Designing a nanobody for a greasy, charged helical site on a DUF6922 protein

Some target surfaces are simply greasy, and others are simply charged. This one is both. Leucines, isoleucine, valine, alanines and a tryptophan lie on its helices, interleaved with glutamates, serines and an arginine, and a short glycine-serine loop exposes its backbone nearby. A binder has to cover the greasy parts without burying a charge that has no partner, and a side chain that suits one spot may be wrong a few ångströms away.

The target is a DUF6922 domain-containing protein from the Parcubacteria group, and the sequence shown may be only one domain of it. The binder is a nanobody, which meets its target mainly through three loops, CDR1, CDR2 and CDR3. Structures and outcomes here are all computed, the latter from interface scores; nothing was measured, and whether any design really binds is unknown.

Target: MKRKTMVSKKQLPEIFRPFLWWAKWGDLDVEVDKEDIIVSAVNEGSLSHWRWLIGMYGKDTIRKVLENRLASEFHPESRSLAKAIFSLSGFRHARESIH
Starting nanobody: EVQLVESGGGLVQAGDSLRLSCTASGRISDDYLTAWFRQAPGKEREFVSVIVPFLGYTDYADSVRGRFSISADSAKNTVYLQMNSLKPEDTAVYYCAVSTRVSLFGGLKPSEVDHWGQGTQVTVSS

Folding the sequences together gives this model.
């Protein structure tokens, strides 16, 4: 059961819609889809998206999510900024290839 | 809509300090970063410094790091650029800029700016 603040609140703001088109908008849930929302917004979002993420999830939650994601999921500039803002120790690396 | 007014420019000697101010008219949203750019005669406008207060984030171009310091006073809707140990190479028109973009890797690019100030001249003589 996800944590509830208000009965009719905690909806994802419409500013997220353009880069979350991969999901059915009406089915997105800020708690269930948290990791996908965080990754998408860090990679594609503006300061408005980052402010909302930090207010909704907190920096510690965002850090833990990002540290468990592959660096290849992010643009290089997003990786650098996310490391600075969320104090990441690093992203997860892909397993070494077998040759 | 945001309008930006810079002040504090002038003529100084090499080694001197200046403090520039950028005041926004109306309410500054927490959704904006504030940056300083500069443009020397015959050159392209270049990034100097950025501040994102709600993130606690500042950054600087390598050419000014350690000499310049950016800060904000949210109560006054004002961002400051303290410029120490000025060199003739710092001579330029300094522009205040705001943006909602998060592409801050290596500094904010001019194409990412939403609103520009009109600029203030800084001249550093030998």
């Amino acid at each position: 059961m996800k944590r509830k603040t208000m009965v009719s609140k905690k909806q994802l703001p419409e500013i997220f819609r353009p880069f979350l088109w991969w999901a059915k908008w009406g089915d997105l849930d800020v708690e269930v889809d948290k990791e996908d929302i965080i990754v998408s917004a860090v990679n594609e979002g503006s300061l408005s998206h980052w402010r909302w993420l930090i207010g909704m999830y907190g920096k510690d939650t965002i850090r833990k999510v990002l540290e468990n994601r592959l660096a290849s999921e992010f643009h290089p500039e997003s990786r650098s900024l996310a490391k600075a803002i969320f104090s990441l120790s690093g992203f997860r690396h892909a397993r070494e290839s077998i040759h | 809509e945001v309008q930006l007014v810079e002040s504090g420019g002038g003529l100084v000697q090499a080694g001197d300090s200046l403090r520039l101010s950028c005041t926004a008219s109306g309410r500054i949203s927490d959704d904006y970063l504030t940056a300083w750019f500069r443009q020397a005669p015959g050159k392209e406008r270049e990034f100097v410094s950025v501040i994102v207060p709600f993130l606690g984030y500042t950054d600087y171009a390598d050419s000014v790091r350690g000499r310049f310091s950016i800060s904000a006073d949210s109560a006054k809707n004002t961002v400051y650029l303290q410029m120490n140990s000025l060199k003739p190479e710092d001579t330029a028109v300094y522009y205040c800029a705001v943006s909602t973009r998060v592409s801050l890797f290596g500094g904010l690019k001019p194409s990412e700016v939403d609103h520009w100030g009109q600029g203030t001249q800084v001249t550093v003589s030998s």

Numbering runs sequentially along each chain, not by an antibody scheme. In the starting model, D30 and D31 in CDR1 form salt bridges with the target's R51. L33, V52 and F54 cover the target's L47, while L55 and Y57 reach its L81 and I85 region. In CDR3, T100 pairs backbone to backbone with L47, and V102, L104 and F105 lie against the target further along. Each mutant below is compared with the best design so far.

The first mutant combines three CDR3 substitutions: R to S at position 101, F to D at position 105 and E to Y at position 112. R101 only grazes the target's L47, F105 rests on E77 and S80, and E112 has no lasting contact. The mutant is expected to be a stronger binder, so all three substitutions are carried forward. D105 now hydrogen-bonds to the target's S80, and Y112 does the same with E77. A likely reason is that polar groups suit this polar patch better than the phenylalanine did, though the three changes can't be separated.

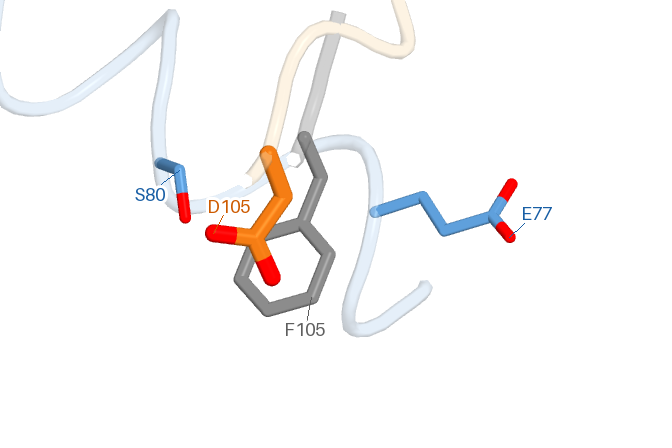
Close-up of F105D, with the old side chain in gray, the new one in orange and the target's E77 and S80 in blue. Only one of the repeated predictions is pictured each time, with dashes for its possible hydrogen bonds; some don't hold up in repeat predictions, and the text doesn't count them.

Next come D to W at position 30 and F to Q at position 54. D30 holds the target's R51 through a backbone hydrogen bond, and F54 covers L47 and R51. Predicted affinity is far lower, and the best design stays as it was. The model gives no reliable placement for either new side chain, so the contacts can't explain the drop. Glutamine's poor fit for a greasy neighbor such as L47 may contribute.

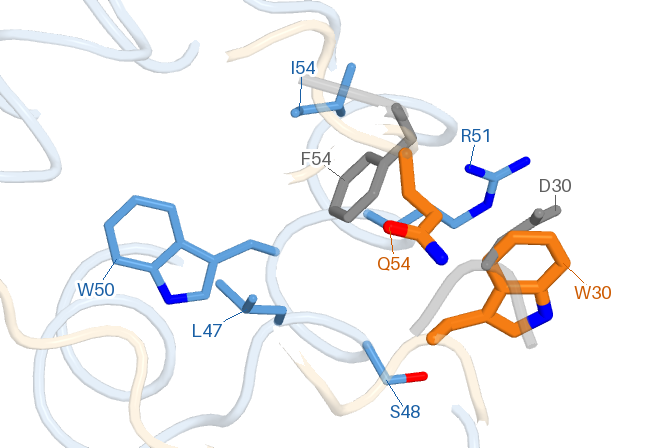
Close-up of F54Q and D30W beside the target's L47, S48, W50, R51 and I54.

Two neighbors in CDR3 change together in the following mutant: S to T at position 101 and V to T at position 102. S101 grazes the target's L47, while V102 nestles among S46, L47, W50 and L81. By the score, this mutant is superior, and both threonines are kept. The side chain of T102 now hydrogen-bonds to the backbone of the target's G45 while still touching S46, L47 and W50, although L81 is given up. The new hydrogen bond probably helps; T101 touches no more than S101 did.

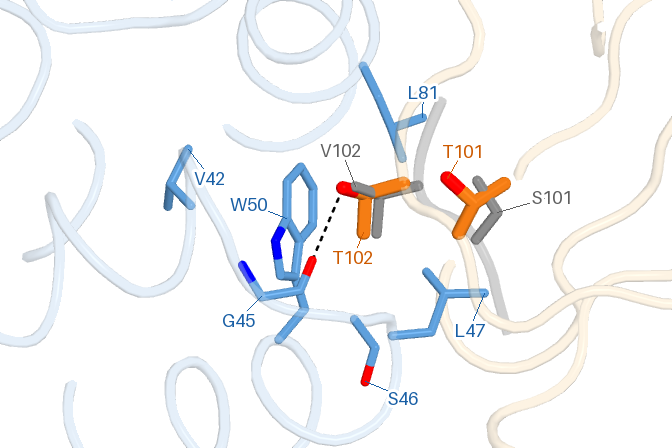
Close-up of V102T and S101T beside the target's V42, G45, S46, L47, W50 and L81.

Another mutant carries D to W at position 30, S to H at position 103 and Y to H at position 112. In the current model D30 makes only slight contact with the target's R51, S103 sits against E77, and Y112 brushes E77. The modelled interaction is about as strong as before, so nothing is carried forward. W30 gains a backbone hydrogen bond to R51 and lies against it, and H103 stays on E77, but H112 has no steady contact and T102 loses its bond to G45. These gains and losses may roughly cancel.

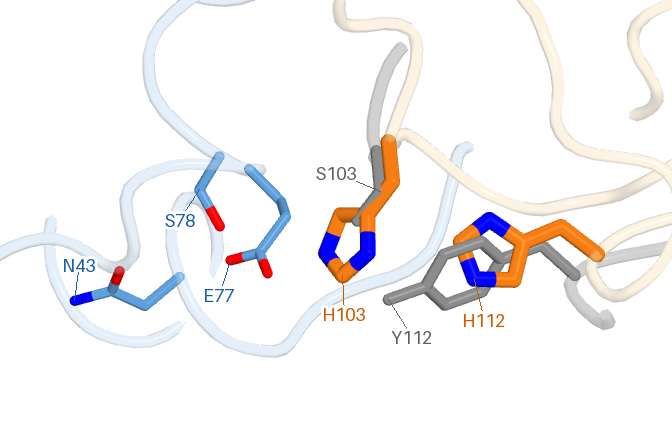
Close-up of S103H and Y112H beside the target's N43, E77 and S78.

Three hydrophobic or small side chains arrive together: F to L at position 54, L to I at position 55 and T to A at position 102. F54 covers the target's L47 and R51, L55 meets I85, and T102 holds the G45 backbone. The modelled interface deteriorates sharply, and the best design stands. L54 keeps R51 but loses L47, I55 stays on I85, and A102 can't make the side-chain hydrogen bond. D30 regains its salt bridge with R51, evidently without compensating. The smaller side chains probably leave too much uncovered.

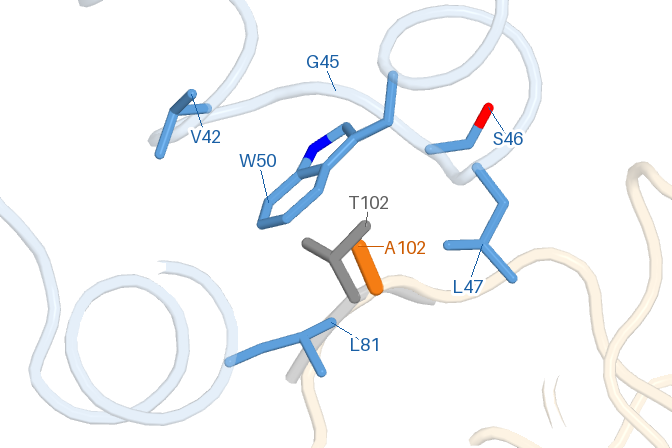
Close-up of T102A beside the target's V42, G45, S46, L47, W50 and L81.

CDR1 takes all the changes in this mutant: D to L at position 30, D to F at position 31 and L to K at position 33. D31 is the busy one, with a salt bridge to the target's R51, a hydrogen bond to S48 and contact with L47; L33 also touches L47. The mutant is expected to be a far weaker binder and is set aside. Its pose is too uncertain to read new contacts from. Still, two acids near R51 are gone, and a lysine replaces a leucine beside L47, both unfavorable on simple charge and polarity grounds.

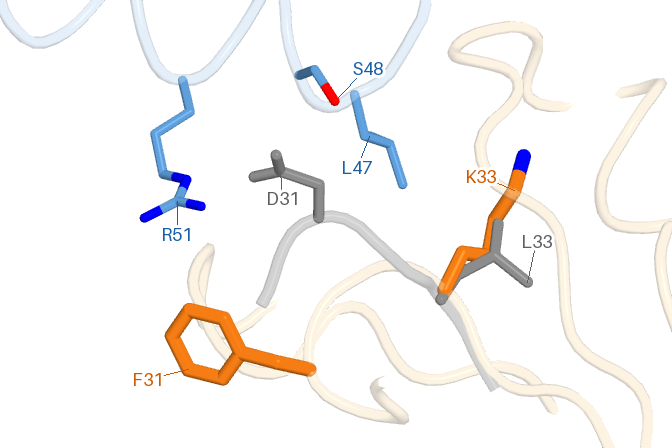
Close-up of D31F and L33K, the mutant laid onto the earlier design's pose, beside the target's L47, S48 and R51.

Larger side chains enter with F to W at position 54, Y to W at position 57 and T to I at position 100. F54 covers the target's L47 and R51, Y57 touches L81, A84 and I85, and T100 pairs with the L47 backbone. The result is inferior by a wide margin in the computed score, and the best design is unchanged. W54 adds contact with I54, but W57 keeps only L81, and V52 loses L47. I100 retains its backbone pairing. Extra bulk in CDR2 seems to disturb the fit around it.

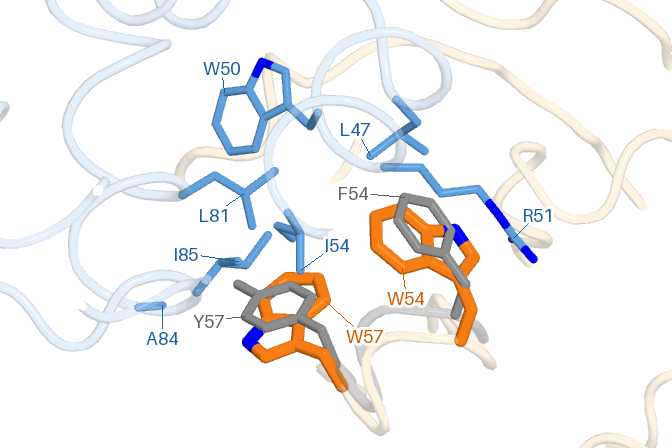
Close-up of F54W and Y57W beside the target's L47, W50, R51, I54, L81, A84 and I85.

In the next mutant, D to F at position 31 joins L to M at position 104 and D to F at position 105. D31 pairs with the target's R51 and S48, L104 sits on L81, and D105 hydrogen-bonds to S80. Predicted affinity falls far below that of the best design so far, which remains in place. F31 has no steady contact, M104 still covers L81, and F105 shifts to E77. Y32 moves onto L47, S48 and R51, but an uncharged tyrosine can't replace the lost salt bridge.

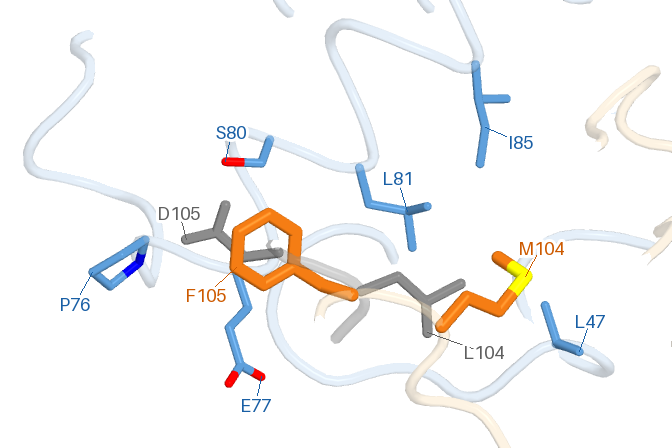
Close-up of D105F and L104M beside the target's L47, P76, E77, S80, L81 and I85.

Now D to S at position 31 is combined with L to F at position 33 and Y to G at position 112. The old residues are the aspartate paired with the target's R51, the leucine on L47 and a tyrosine lightly touching E77. A much weaker modelled interaction results, so no change is kept. The new side chains have no dependable positions in the model. Serine is polar but carries no charge to offer R51, which may be part of the loss.

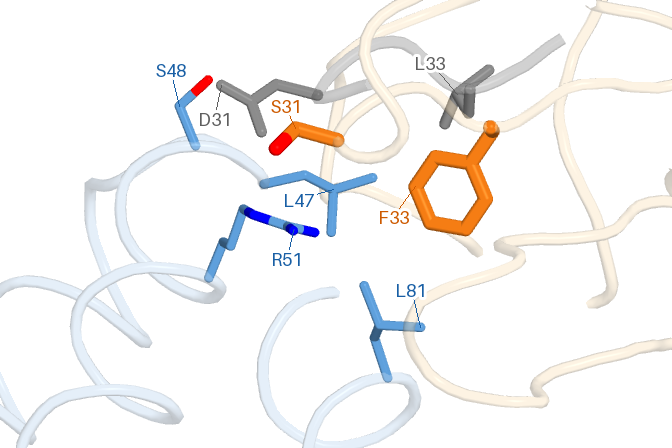
Close-up of D31S and L33F beside the target's L47, S48, R51 and L81.

Position 31 changes again, D to T, along with D to S at position 30 and T to L at position 102. This touches the pairing with the target's R51, the slight contact of D30 with that same arginine, and the hydrogen bond to the G45 backbone. The score places the mutant far behind, and the best design holds. With the new pose unresolved, the contacts offer no direct explanation, but threonine lacks the charge of aspartate and leucine can't hydrogen-bond through its side chain.

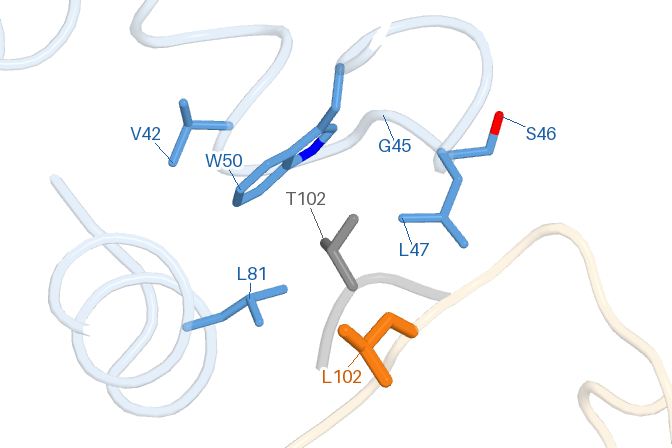
Close-up of T102L beside the target's V42, G45, S46, L47, W50 and L81.

CDR2 is altered by F to D at position 54 and L to W at position 55, with T to M at position 100 in CDR3. F54 spans the target's L47 and R51, L55 touches I85, and T100 pairs with the L47 backbone. The mutant is expected to bind far less strongly, and it is not adopted. D54 does form a salt bridge with R51, W55 spreads over L47, W50, R51, I54 and I85, and M100 keeps the backbone pairing. V52, however, loses L47. Gaining contacts is evidently not enough; the new charge may sit poorly so close to greasy L47.

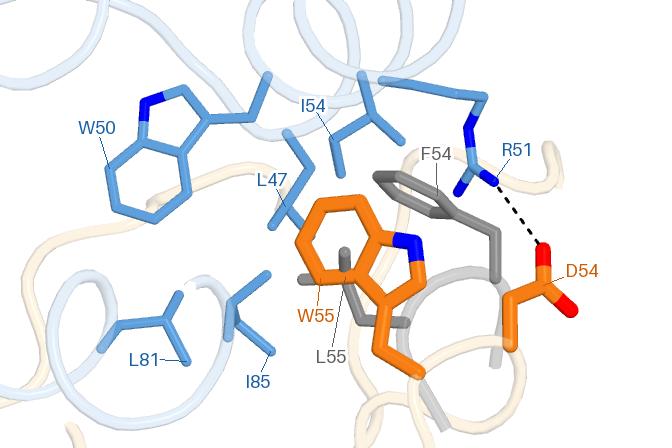
Close-up of L55W and F54D beside the target's L47, W50, R51, I54, L81 and I85.

Another trio is D to Y at position 31, S to Y at position 99 and K to N at position 109. D31 anchors the target's R51, S99 skims L47, and K109 comes close to E77 without firm contact. The modelled interface deteriorates badly, leaving the best design as it was. No trustworthy arrangement emerges for the new residues. Both charged residues that change had opposite charges nearby on the target, so lost charge pairing is a reasonable suspicion.

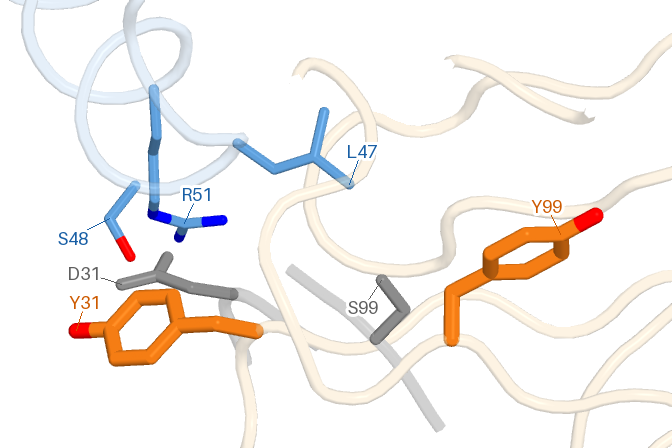
Close-up of D31Y and S99Y beside the target's L47, S48 and R51.

This mutant has F to I at position 54 and S to V at position 99. F54 lies over the target's L47 and R51, while S99 makes only fleeting contact with L47. Predicted affinity is far lower, and neither substitution is retained. The model is too unsure of the pose to show what replaces the old contacts. Isoleucine is greasy but not aromatic, and may cover this spot less well than phenylalanine.

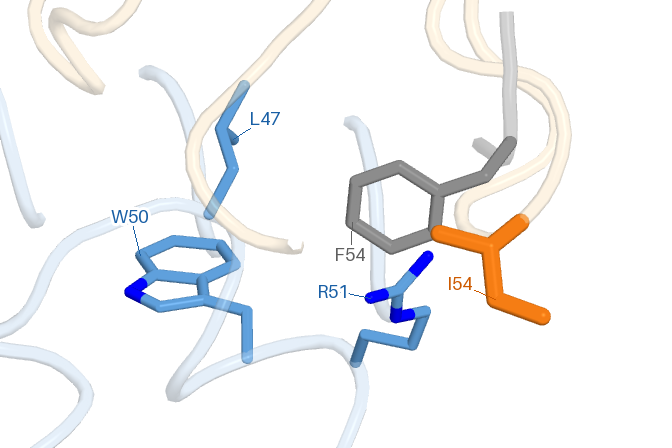
Close-up of F54I beside the target's L47, W50 and R51.

A gentler-looking pair follows: D to T at position 30 and F to Y at position 54. D30 has slight contact with the target's R51, and F54 covers R51 and L47. By the score the mutant is greatly inferior, so the phenylalanine and aspartate stay. T30 hydrogen-bonds to R51, and Y54 hydrogen-bonds to the L47 backbone while resting on R51. Y54 no longer covers the L47 side chain, however, and D31 loses L47 too. The added hydroxyl may cost greasy contact here.

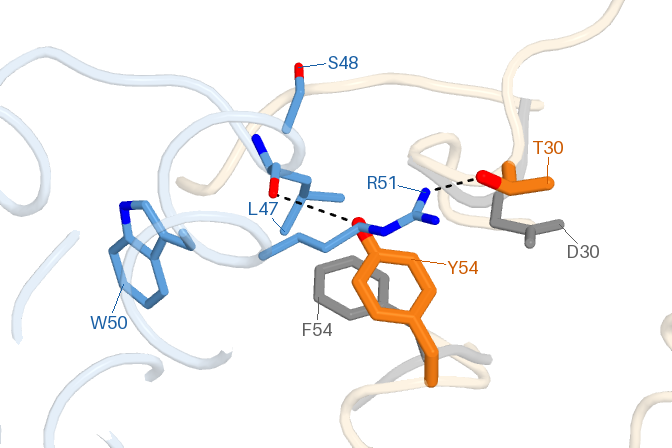
Close-up of F54Y and D30T beside the target's L47, S48, W50 and R51.

Tryptophan enters at three places: D to W at position 30, V to W at position 52 and T to W at position 102. D30 grazes the target's R51, V52 covers L47, and T102 combines its G45 backbone bond with contacts to S46, L47 and W50. A far weaker binder is predicted, and the best design is kept. The mutant has no pose firm enough to interpret. Crowding is the likeliest cause, since V52 and T102 are both much smaller than tryptophan.

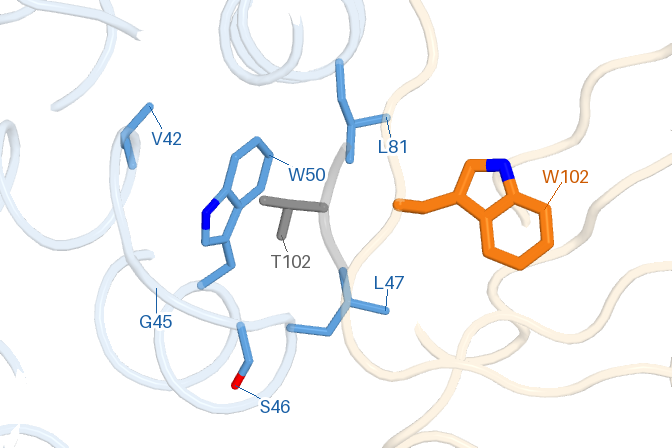
Close-up of T102W, the mutant laid onto the earlier design's pose, beside the target's V42, G45, S46, L47, W50 and L81.

Here Y to I at position 32, Y to L at position 57 and T to R at position 100 come together. Y32 hardly meets the target's L47, Y57 covers L81, A84 and I85, and T100 pairs with the L47 backbone. The modelled interaction gets much weaker, and none of the three is kept. R100 preserves the backbone pairing and adds a hydrogen bond to S48, but L57 retains only a trace of contact with L81. D31 loses its salt bridge with R51, although D30 forms one. Losing the broad tyrosine at position 57 probably hurts.

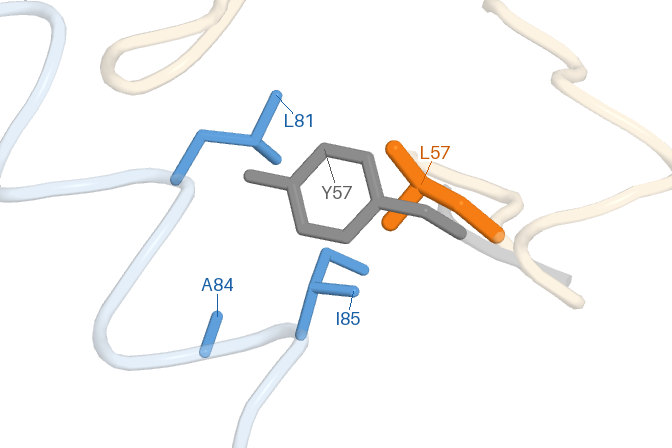
Close-up of Y57L beside the target's L81, A84 and I85.

Smaller residues feature in the next mutant: D to S at position 30, S to A at position 103 and Y to A at position 112. D30 and Y112 only brush the target's R51 and E77 respectively, while S103 rests on E77. The score barely distinguishes this mutant from the best design so far, which is retained. S30 hydrogen-bonds to R51 through both backbone and side chain, A103 stays on E77, and A112 has no steady contact. The gain at position 30 may offset the loss at position 112.

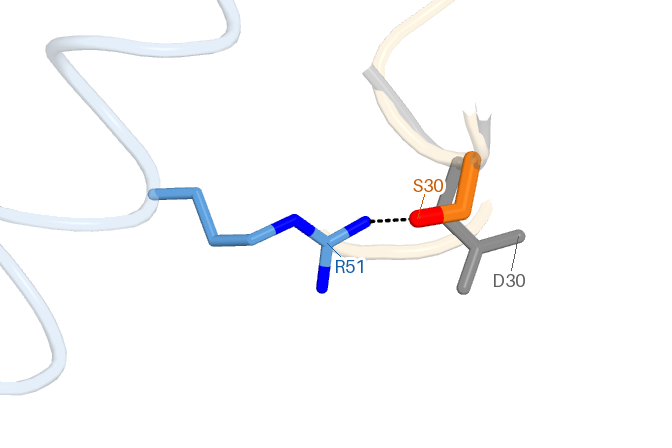
Close-up of D30S beside the target's R51.

Next, V to I at position 52 and G to D at position 56 in CDR2 accompany S to K at position 103 in CDR3. V52 covers the target's L47, G56 touches nothing steadily, and S103 sits against E77. Predicted affinity is higher, and all three substitutions are carried forward. I52 reaches L81 as well as L47. K103 hydrogen-bonds to S78 and to the backbone of N43 while resting on E77, where its positive charge should be welcome. D56 still has no steady contact, so its part is unexplained.

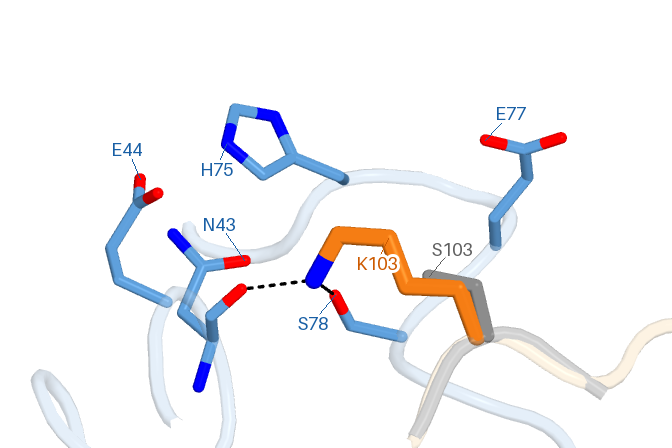
Close-up of S103K beside the target's N43, E44, H75, E77 and S78.

Two isoleucines then replace polar residues: T to I at position 102 and K to I at position 103. T102 bonds to the target's G45 backbone, and K103 to S78 and the N43 backbone. The mutant is expected to be a weaker binder, so the threonine and lysine remain. I102 still touches G45, S46, L47 and W50, and I103 touches E77 and S78, but the hydrogen bonds are gone. K109 and Y112 also lose their contacts with E77. Greasy contact seems a poor substitute for polar partners here.

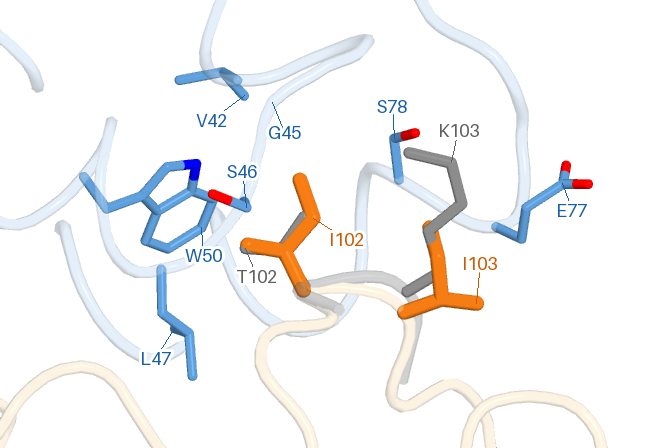
Close-up of T102I and K103I beside the target's V42, G45, S46, L47, W50, E77 and S78.

The overall best is therefore the mutant that introduced I52, D56 and K103, on top of T101, T102, D105 and Y112. It is predicted to bind far more strongly than the starting nanobody.

Best design: EVQLVESGGGLVQAGDSLRLSCTASGRISDDYLTAWFRQAPGKEREFVSVIIPFLDYTDYADSVRGRFSISADSAKNTVYLQMNSLKPEDTAVYYCAVSTTTKLDGGLKPSYVDHWGQGTQVTVSS

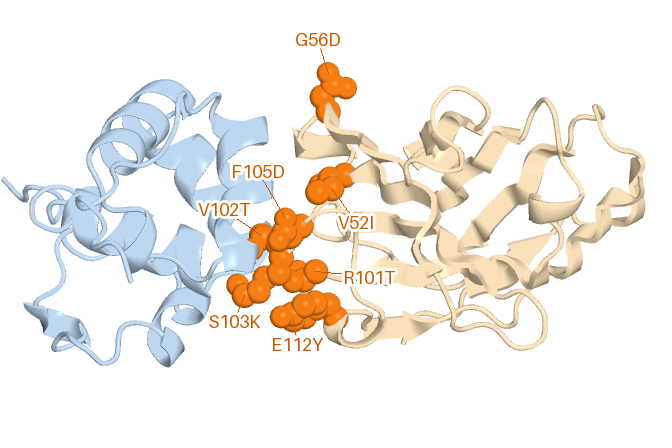
The whole final complex, with the target in pale blue, the binder in pale orange and the side chains that differ from the start as orange spheres.

What does this target want from a binder? Around its R51, the predictions favor negative charge, above all at binder position 31: phenylalanine, serine, threonine and tyrosine there all appear in much weaker mutants, though always with other changes. Position 30 is more forgiving, since tryptophan and serine each occur in a mutant that scores about level.

Over the target's L47, the predictions favor phenylalanine at position 54. Every replacement, whether greasy, polar, acidic or aromatic, belongs to a much weaker mutant, again never alone. Leucine at 33 and a modest branched side chain at 52 complete this cover. Near L81 and I85, leucine at 55 and tyrosine at 57 are the safer choices.

CDR3 needs more polarity. Threonine at 102 can bond to the G45 backbone while touching its greasy neighbors; alanine, leucine, tryptophan and isoleucine all appear in weaker mutants. Lysine at 103 suits the area around E77, N43 and S78, and aspartate at 105 suits S80. Tyrosine at 112 can bond to E77, but histidine or alanine there appears in mutants of similar score, so it looks less critical.

The predictions advise against removing the charge at 31, crowding 52 or 102 with tryptophan, and trading the polar CDR3 contacts for grease. They also warn against judging by new contacts alone, because several much weaker mutants gained some. As most substitutions came in groups, single changes would be the clearest next test of each lesson.